A nanobody against tyrosine-tRNA ligase

The target is tyrosine-tRNA ligase, the enzyme that attaches tyrosine to its transfer RNA. The sequence used here, which may be a single domain of the protein, is: MQKVSFDLTSEFVELNQLLKLVGLCDSGGAGKVMVDSGVVKVDGKKELRKTAKIRAGQVVSVGDIRITVVGQA

The site is a largely hydrophobic patch formed by helix, strand and loop residues, and the binder is a nanobody (VHH) that starts from this sequence: EVQLVESGGGLVQPGGSLRLSCAASGFTSSDYYMSWVRQAPGKGLEWIGRILGSSYIKYNPSLQSLVTISRDNSKNTLYLQMNSLRAEDTATYYCARRRILAKEMDYWGQGTTVTVSS

The predicted pose of the binder on its target:
């Protein structure tokens, strides 16, 4: 299990962009493909909405990676 | 213990088809980038493609029309379907695991040899 923390700079981040920003893919478009393939879970449930809004307190996981999304400091 | 065991190699005629298997144990293979890589005699490693989960696939563009990667989640097994095989496809074929954020493979199988010859 590899844990990653992502600090929001606004109220939310779109899922495909989150995947890019944490380094799981090279572009927002690649992030959309990743989400569409069914490998991404949000709060333990498979998420197929490519641009789902992810907010503070949510957890996004892909394989052995767990991303905790943290609110604005 | 992490293990990767390739199988399905052998002698095949030019133009033929072959399906290779990679049985994974000690981990859930759908949680990692799983790759097929080949090495022809006297040559370097050539990446064929990778899969994450059951359908997030990327291929080497030069091989994309000749190969199909798939998996059977119930068997923790990765497959490589190869079609229209040619002599230059003669190689040892490996499966390898990569952690999603890593730059390098962390586990390799021992390989299975494919010989394309008449």

Residues are numbered sequentially along each chain, without an antibody numbering scheme. On the target, the site takes V22, A30, V33, M34 and S37 from helices, Q2, V4, V62 and I65 from strands, and G23, L24, V39, G63 and D64 from loops. Every structure and binding outcome described here is a computational prediction rather than a measurement.

In the starting design, the binder's CDR1 rests D31 on target G63 and Y32 on target D64. In CDR2, L52 lies against target V39, S55 hydrogen bonds to the backbone of target S37, and Y56 covers target V33, M34 and S37. In CDR3, R99 forms a salt bridge with target D64, I100 contacts target L24, V62, G63 and I65, and L101 meets target L24 and I65. Each mutant is made from, and compared with, the best design so far, called the parent.

With Y to F at position 56, the mutant performs about as well as the parent in silico. The phenylalanine in CDR2 covers target V33, M34 and S37 just as the tyrosine does, which suggests that the ring does the work and the hydroxyl adds little. The parent keeps Y56.

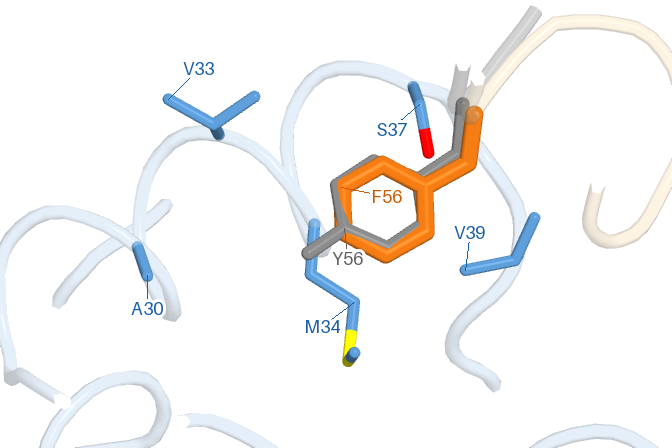
Y to F at binder position 56, with the old side chain in gray, the new one in orange, and target A30, V33, M34, S37 and V39 in blue. These views use one predicted model apiece and draw its polar contacts as dashes; the text goes by what most predictions agree on, which may be fewer bonds.

Y to S at position 56 underperforms the parent in silico and is not kept. Serine retains a hydroxyl but gives up the ring that lies on target V33, M34 and S37, and the mutant cannot be placed on the target with confidence. So short a side chain probably leaves this mostly nonpolar helix surface uncovered.

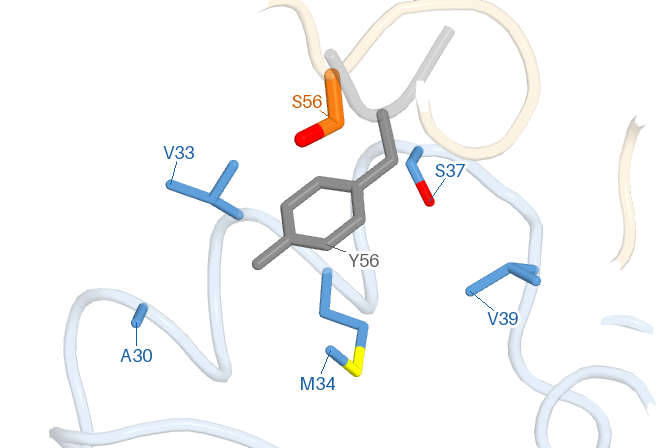
Y to S at binder position 56, beside target A30, V33, M34, S37 and V39.

In CDR3, L to V at position 101 underperforms in silico, so the leucine stays. L101 reaches target L24 and I65, whereas the valine mutant has no reliable predicted binding mode. Valine is also hydrophobic, but it is shorter and branches next to the backbone, so reach and shape appear to matter here.

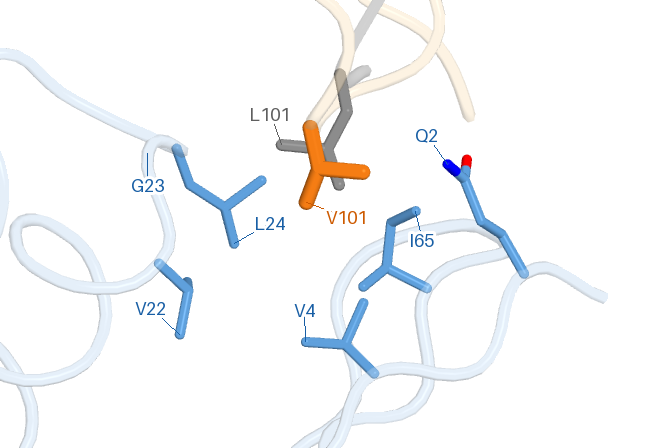
L to V at binder position 101, with target Q2, V4, V22, G23, L24 and I65.

The parent outperforms the mutant carrying L to G at position 52 in silico, and is retained. The mutation removes the CDR2 side chain that leans on target V39, and the modelled complex becomes uncertain. The lost hydrophobic contact is a likely cause, though glycine may also loosen the loop.

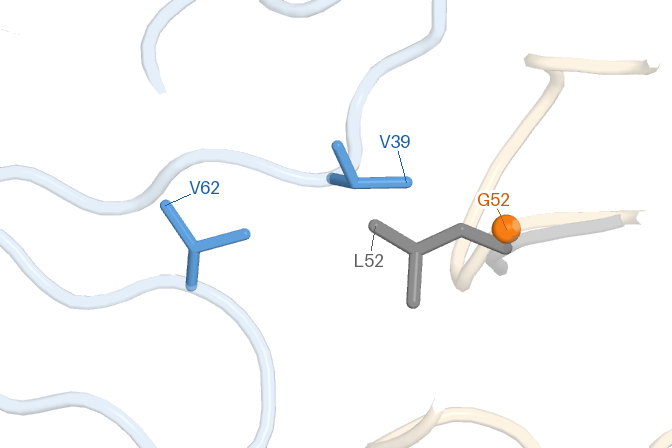
L to G at binder position 52, with the mutant laid onto the parent's pose near target V39 and V62.

Changing Y to R at position 32, in CDR1, gives a mutant that underperforms in silico and is dropped. Y32 lies against target D64, and an arginine might be expected to pair with that acid, yet no dependable arrangement emerges. The flat ring may fit this spot better than a flexible charged chain does.

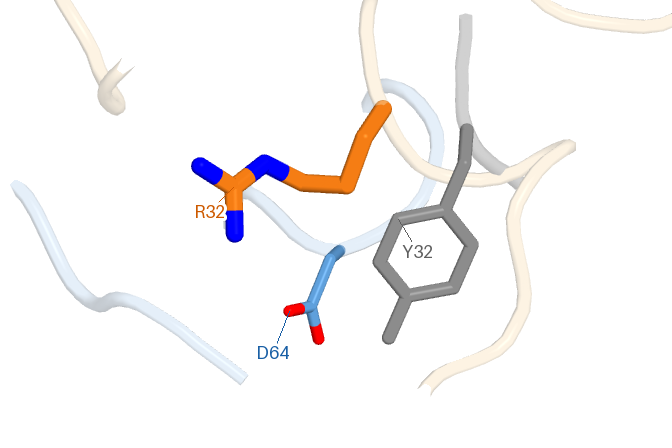
Y to R at binder position 32, next to target D64.

S to Y at position 55 underperforms the parent in silico and is set aside. The small CDR2 serine hydrogen bonds to the backbone of target S37, while the tyrosine mutant finds no convincing fit. Tyrosine holds its hydroxyl much farther out, on a bulky ring, and probably cannot make the same close approach.

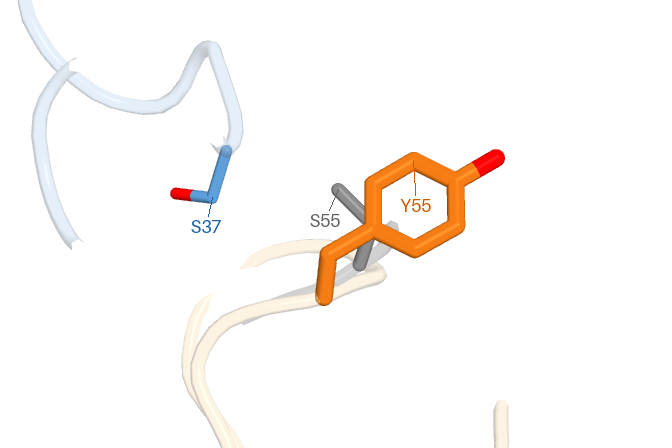
S to Y at binder position 55, next to target S37.

The mutant with L to H at position 101 underperforms in silico, leaving the parent unchanged. Its placement is too uncertain to show what replaces the leucine's contacts with target L24 and I65. A polar, planar imidazole is plausibly a poor partner for those two aliphatic side chains.

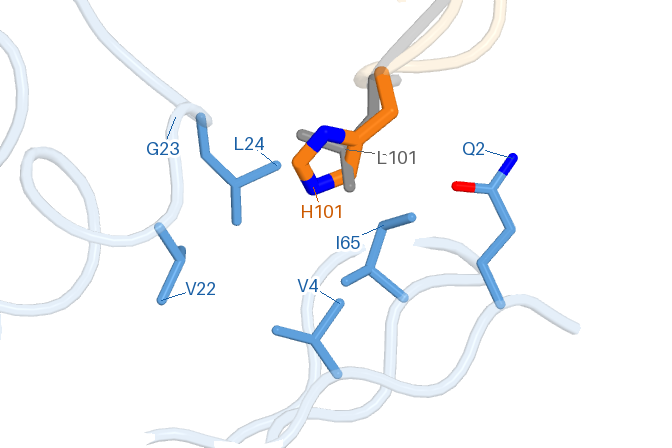
L to H at binder position 101, among target Q2, V4, V22, G23, L24 and I65.

R to Y at position 99, in CDR3, underperforms in silico and is not carried forward. Tyrosine cannot reproduce the arginine's salt bridge with target D64, and the predicted complex is poorly defined. This mutant alone cannot tell us whether the trouble is the missing charge or the added ring.

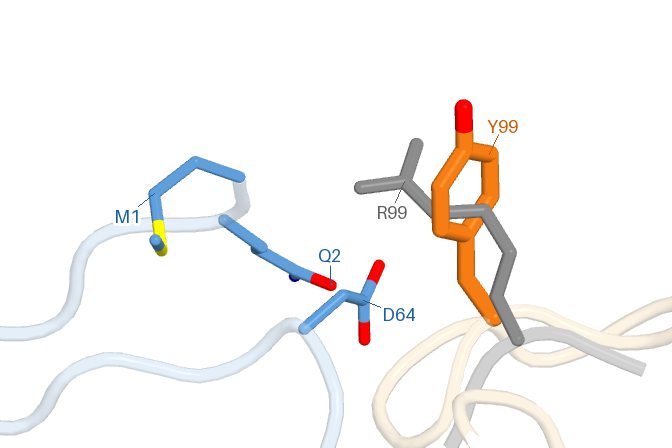
R to Y at binder position 99, with target M1, Q2 and D64.

In CDR2, G to R at position 53 underperforms the parent in silico, and the glycine is retained. G53 only grazes target V39, and the arginine mutant yields no trustworthy contacts. There may be too little room for a long charged side chain, or the loop may depend on a backbone shape that glycine adopts easily.

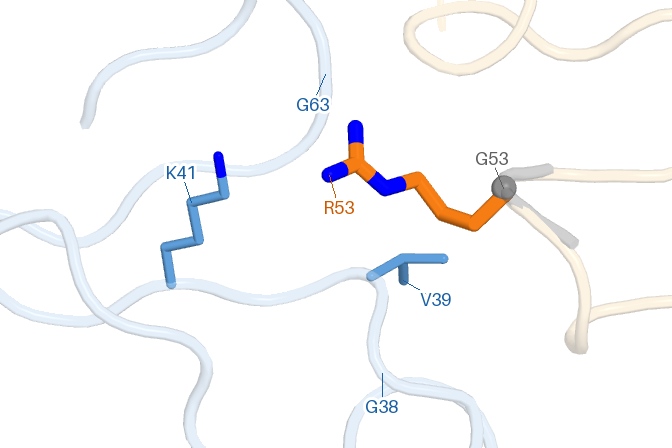
G to R at binder position 53, with the mutant laid onto the parent's pose near target G38, V39, K41 and G63.

Y to M at position 56 produces a mutant that underperforms in silico and is discarded. Methionine could in principle offer a nonpolar surface to target V33 and M34, as the tyrosine does, but the binder no longer docks with confidence. Read alongside the phenylalanine and serine mutants, this points to a preference for an aromatic ring over hydrophobicity alone.

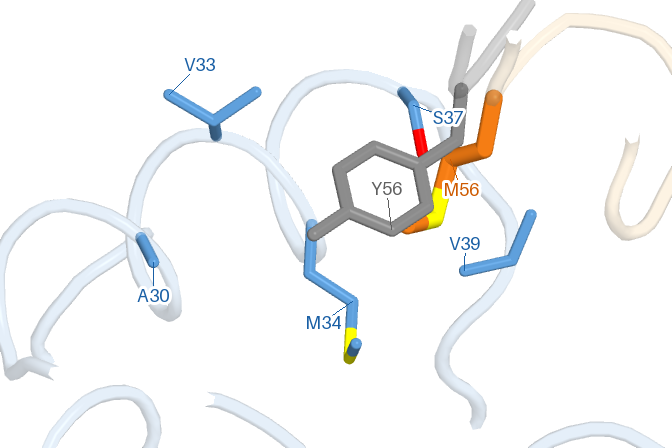
Y to M at binder position 56, facing target A30, V33, M34, S37 and V39.

R to G at position 99 outperforms the parent in silico. The salt bridge with target D64 disappears and G99 makes only glancing contact with that residue, but the backbone of the binder's neighbouring I100 gains a hydrogen bond to it. One reading is that glycine gives CDR3 the room or flexibility to bring its main chain against the target. That would fit the tyrosine result, since tyrosine gives up the charge while remaining bulky. This mutant becomes the parent.

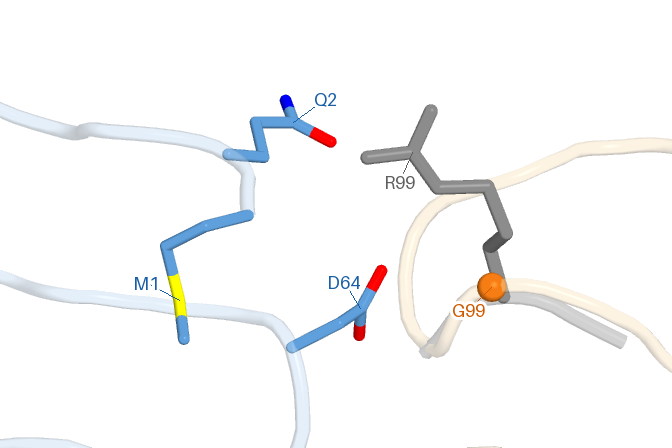
R to G at binder position 99, with target M1, Q2 and D64.

Against this new parent, L to F at position 101 underperforms by a wide margin in silico and is rejected. The leucine's fit against target L24 and I65 gives way to a complex with no clear geometry. Phenylalanine may be too large or too flat, and with valine and histidine also doing worse, the site seems to select for leucine's particular shape.

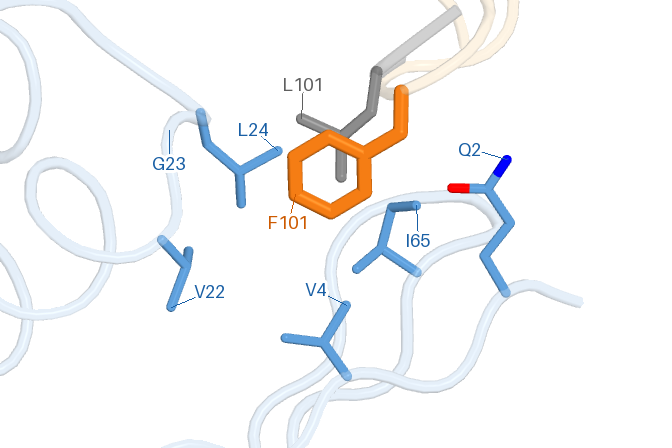
L to F at binder position 101, near target Q2, V4, V22, G23, L24 and I65.

With G to E at position 99, the mutant greatly underperforms in silico, so G99 stays. The glycine just brushes target D64, and with glutamate there the binder's position is unresolved. A likely explanation is that the mutation restores bulk while also setting a negative charge near the target's aspartate.

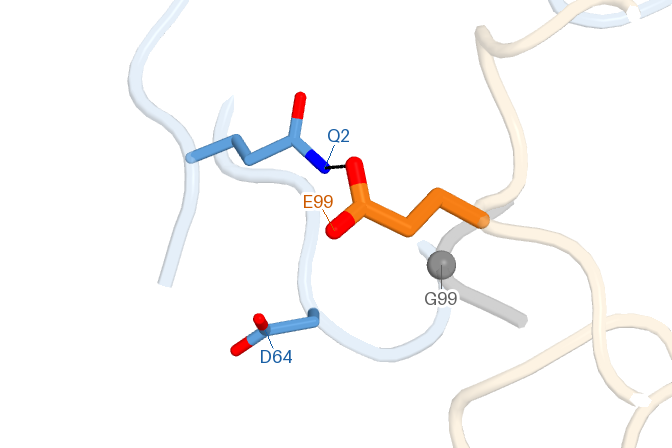
G to E at binder position 99, near target Q2 and D64.

M to F at position 105 roughly matches the parent in silico and is not adopted. Neither side chain at this CDR3 position keeps up a contact with the target. Over in CDR2, the mutant loses both the S55 hydrogen bond and the Y56 contact with target S37. The contacts do not explain why those losses leave the outcome about the same.

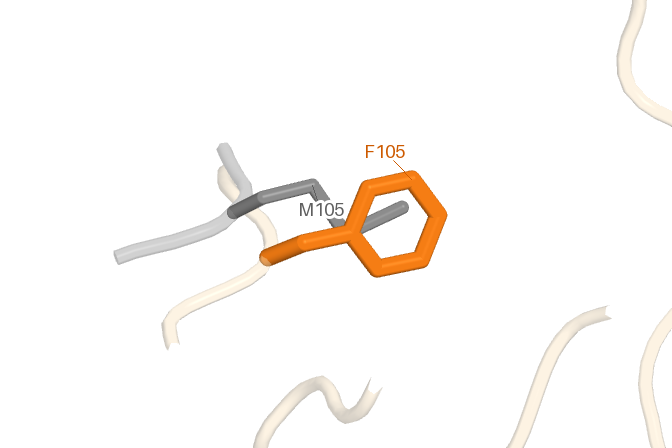
M to F at binder position 105, with no target residue close enough to be drawn.

With I to L at position 100, the mutant greatly outperforms the parent in silico. Like the isoleucine, this CDR3 leucine sits against target L24, V62 and G63 and hydrogen bonds through its backbone to target D64, but it no longer contacts target I65. The contacts alone therefore do not account for the gain. The two residues are isomers, and moving the branch one carbon away from the backbone may let the side chain settle with less strain. The mutant, carrying both G99 and L100, becomes the parent.

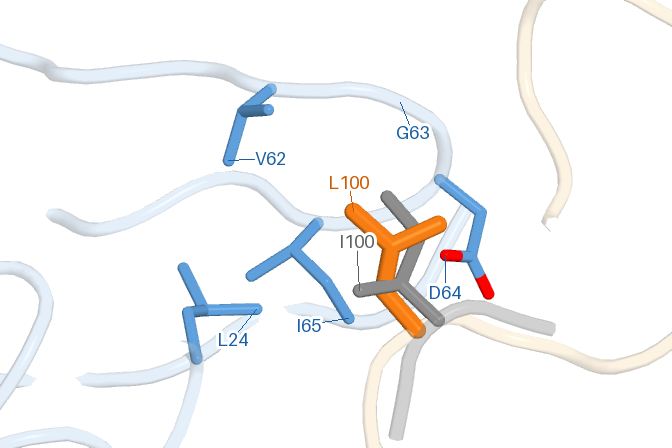
I to L at binder position 100, with target L24, V62, G63, D64 and I65.

S to K at position 55 underperforms heavily in silico, and the serine is kept. The hydrogen bond to the backbone of target S37 is replaced by contact and a salt bridge with target D36, and the binder shifts. In the new pose, binder Y32 gains contact with target G63 and a hydrogen bond to the backbone of target D64, and binder L52 reaches target S37. However, binder D31 loses the backbone-to-backbone hydrogen bond it makes with target D64 in the parent, Y56 comes off target M34, and L100 comes off target L24. The new interactions apparently do not make up for those lost, which include hydrophobic contacts in both CDR2 and CDR3.

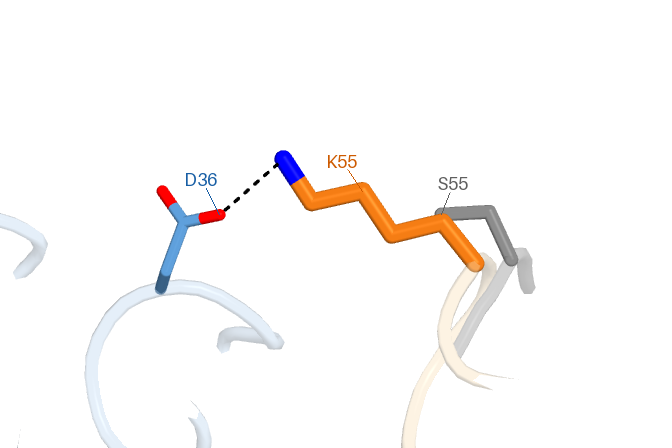
S to K at binder position 55, with the parent laid onto the mutant's pose beside target D36.

The mutant with L to V at position 52 underperforms the parent by a large margin in silico and is not taken further. L52 rests on target V39, while the valine version has no well-supported placement. As glycine also does worse here, the position probably needs leucine's length to reach the target.

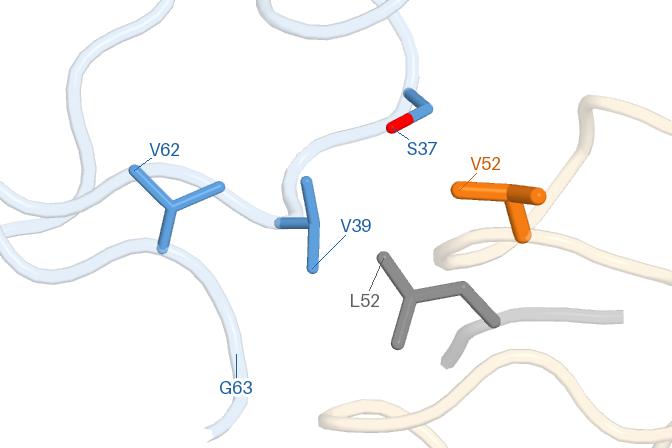
L to V at binder position 52, with target S37, V39, V62 and G63.

The best design overall carries two mutations, R to G at position 99 and I to L at position 100. It far outperforms the starting design in silico, and its interface is predicted with moderate confidence. Its sequence is: EVQLVESGGGLVQPGGSLRLSCAASGFTSSDYYMSWVRQAPGKGLEWIGRILGSSYIKYNPSLQSLVTISRDNSKNTLYLQMNSLRAEDTATYYCARRGLLAKEMDYWGQGTTVTVSS

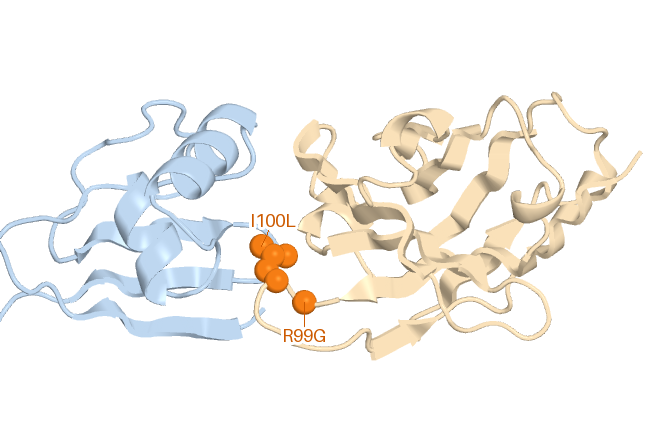
The whole final complex, with the target in pale blue, the binder in pale orange, and the mutated binder positions 99 and 100 as orange spheres.

The predictions favor a binder that meets this target with well-fitted nonpolar side chains and hydrogen bonds involving the backbone. In CDR3, that means leucine at position 100, against target L24, V62 and G63, and leucine at 101, against target G23, L24 and I65. Glycine is the preferred residue of those tried at 99, probably because it lets the backbone of residue 100 bond to target D64. In CDR2, the favored residues are leucine at 52 for target V39, glycine at 53, a small serine at 55 beside target S37, and an aromatic ring at 56, either tyrosine or phenylalanine, over target V33, M34 and S37. In CDR1, tyrosine is preferred to arginine at 32, and D31 contacts target G63 and D64, though no substitute for it is tested. Position 105 accepts methionine or phenylalanine.

The predictions disfavor shortening the binder's L52, removing the ring at 56, putting valine, histidine or phenylalanine at 101, and placing bulky or acidic residues at 99 or large ones at 53 and 55. They also give no support to relying on charge pairs with target D36 or D64, since the designs with either salt bridge do worse than their counterparts with S55 or G99. On this surface, side-chain shape appears to count for more than an opposite charge.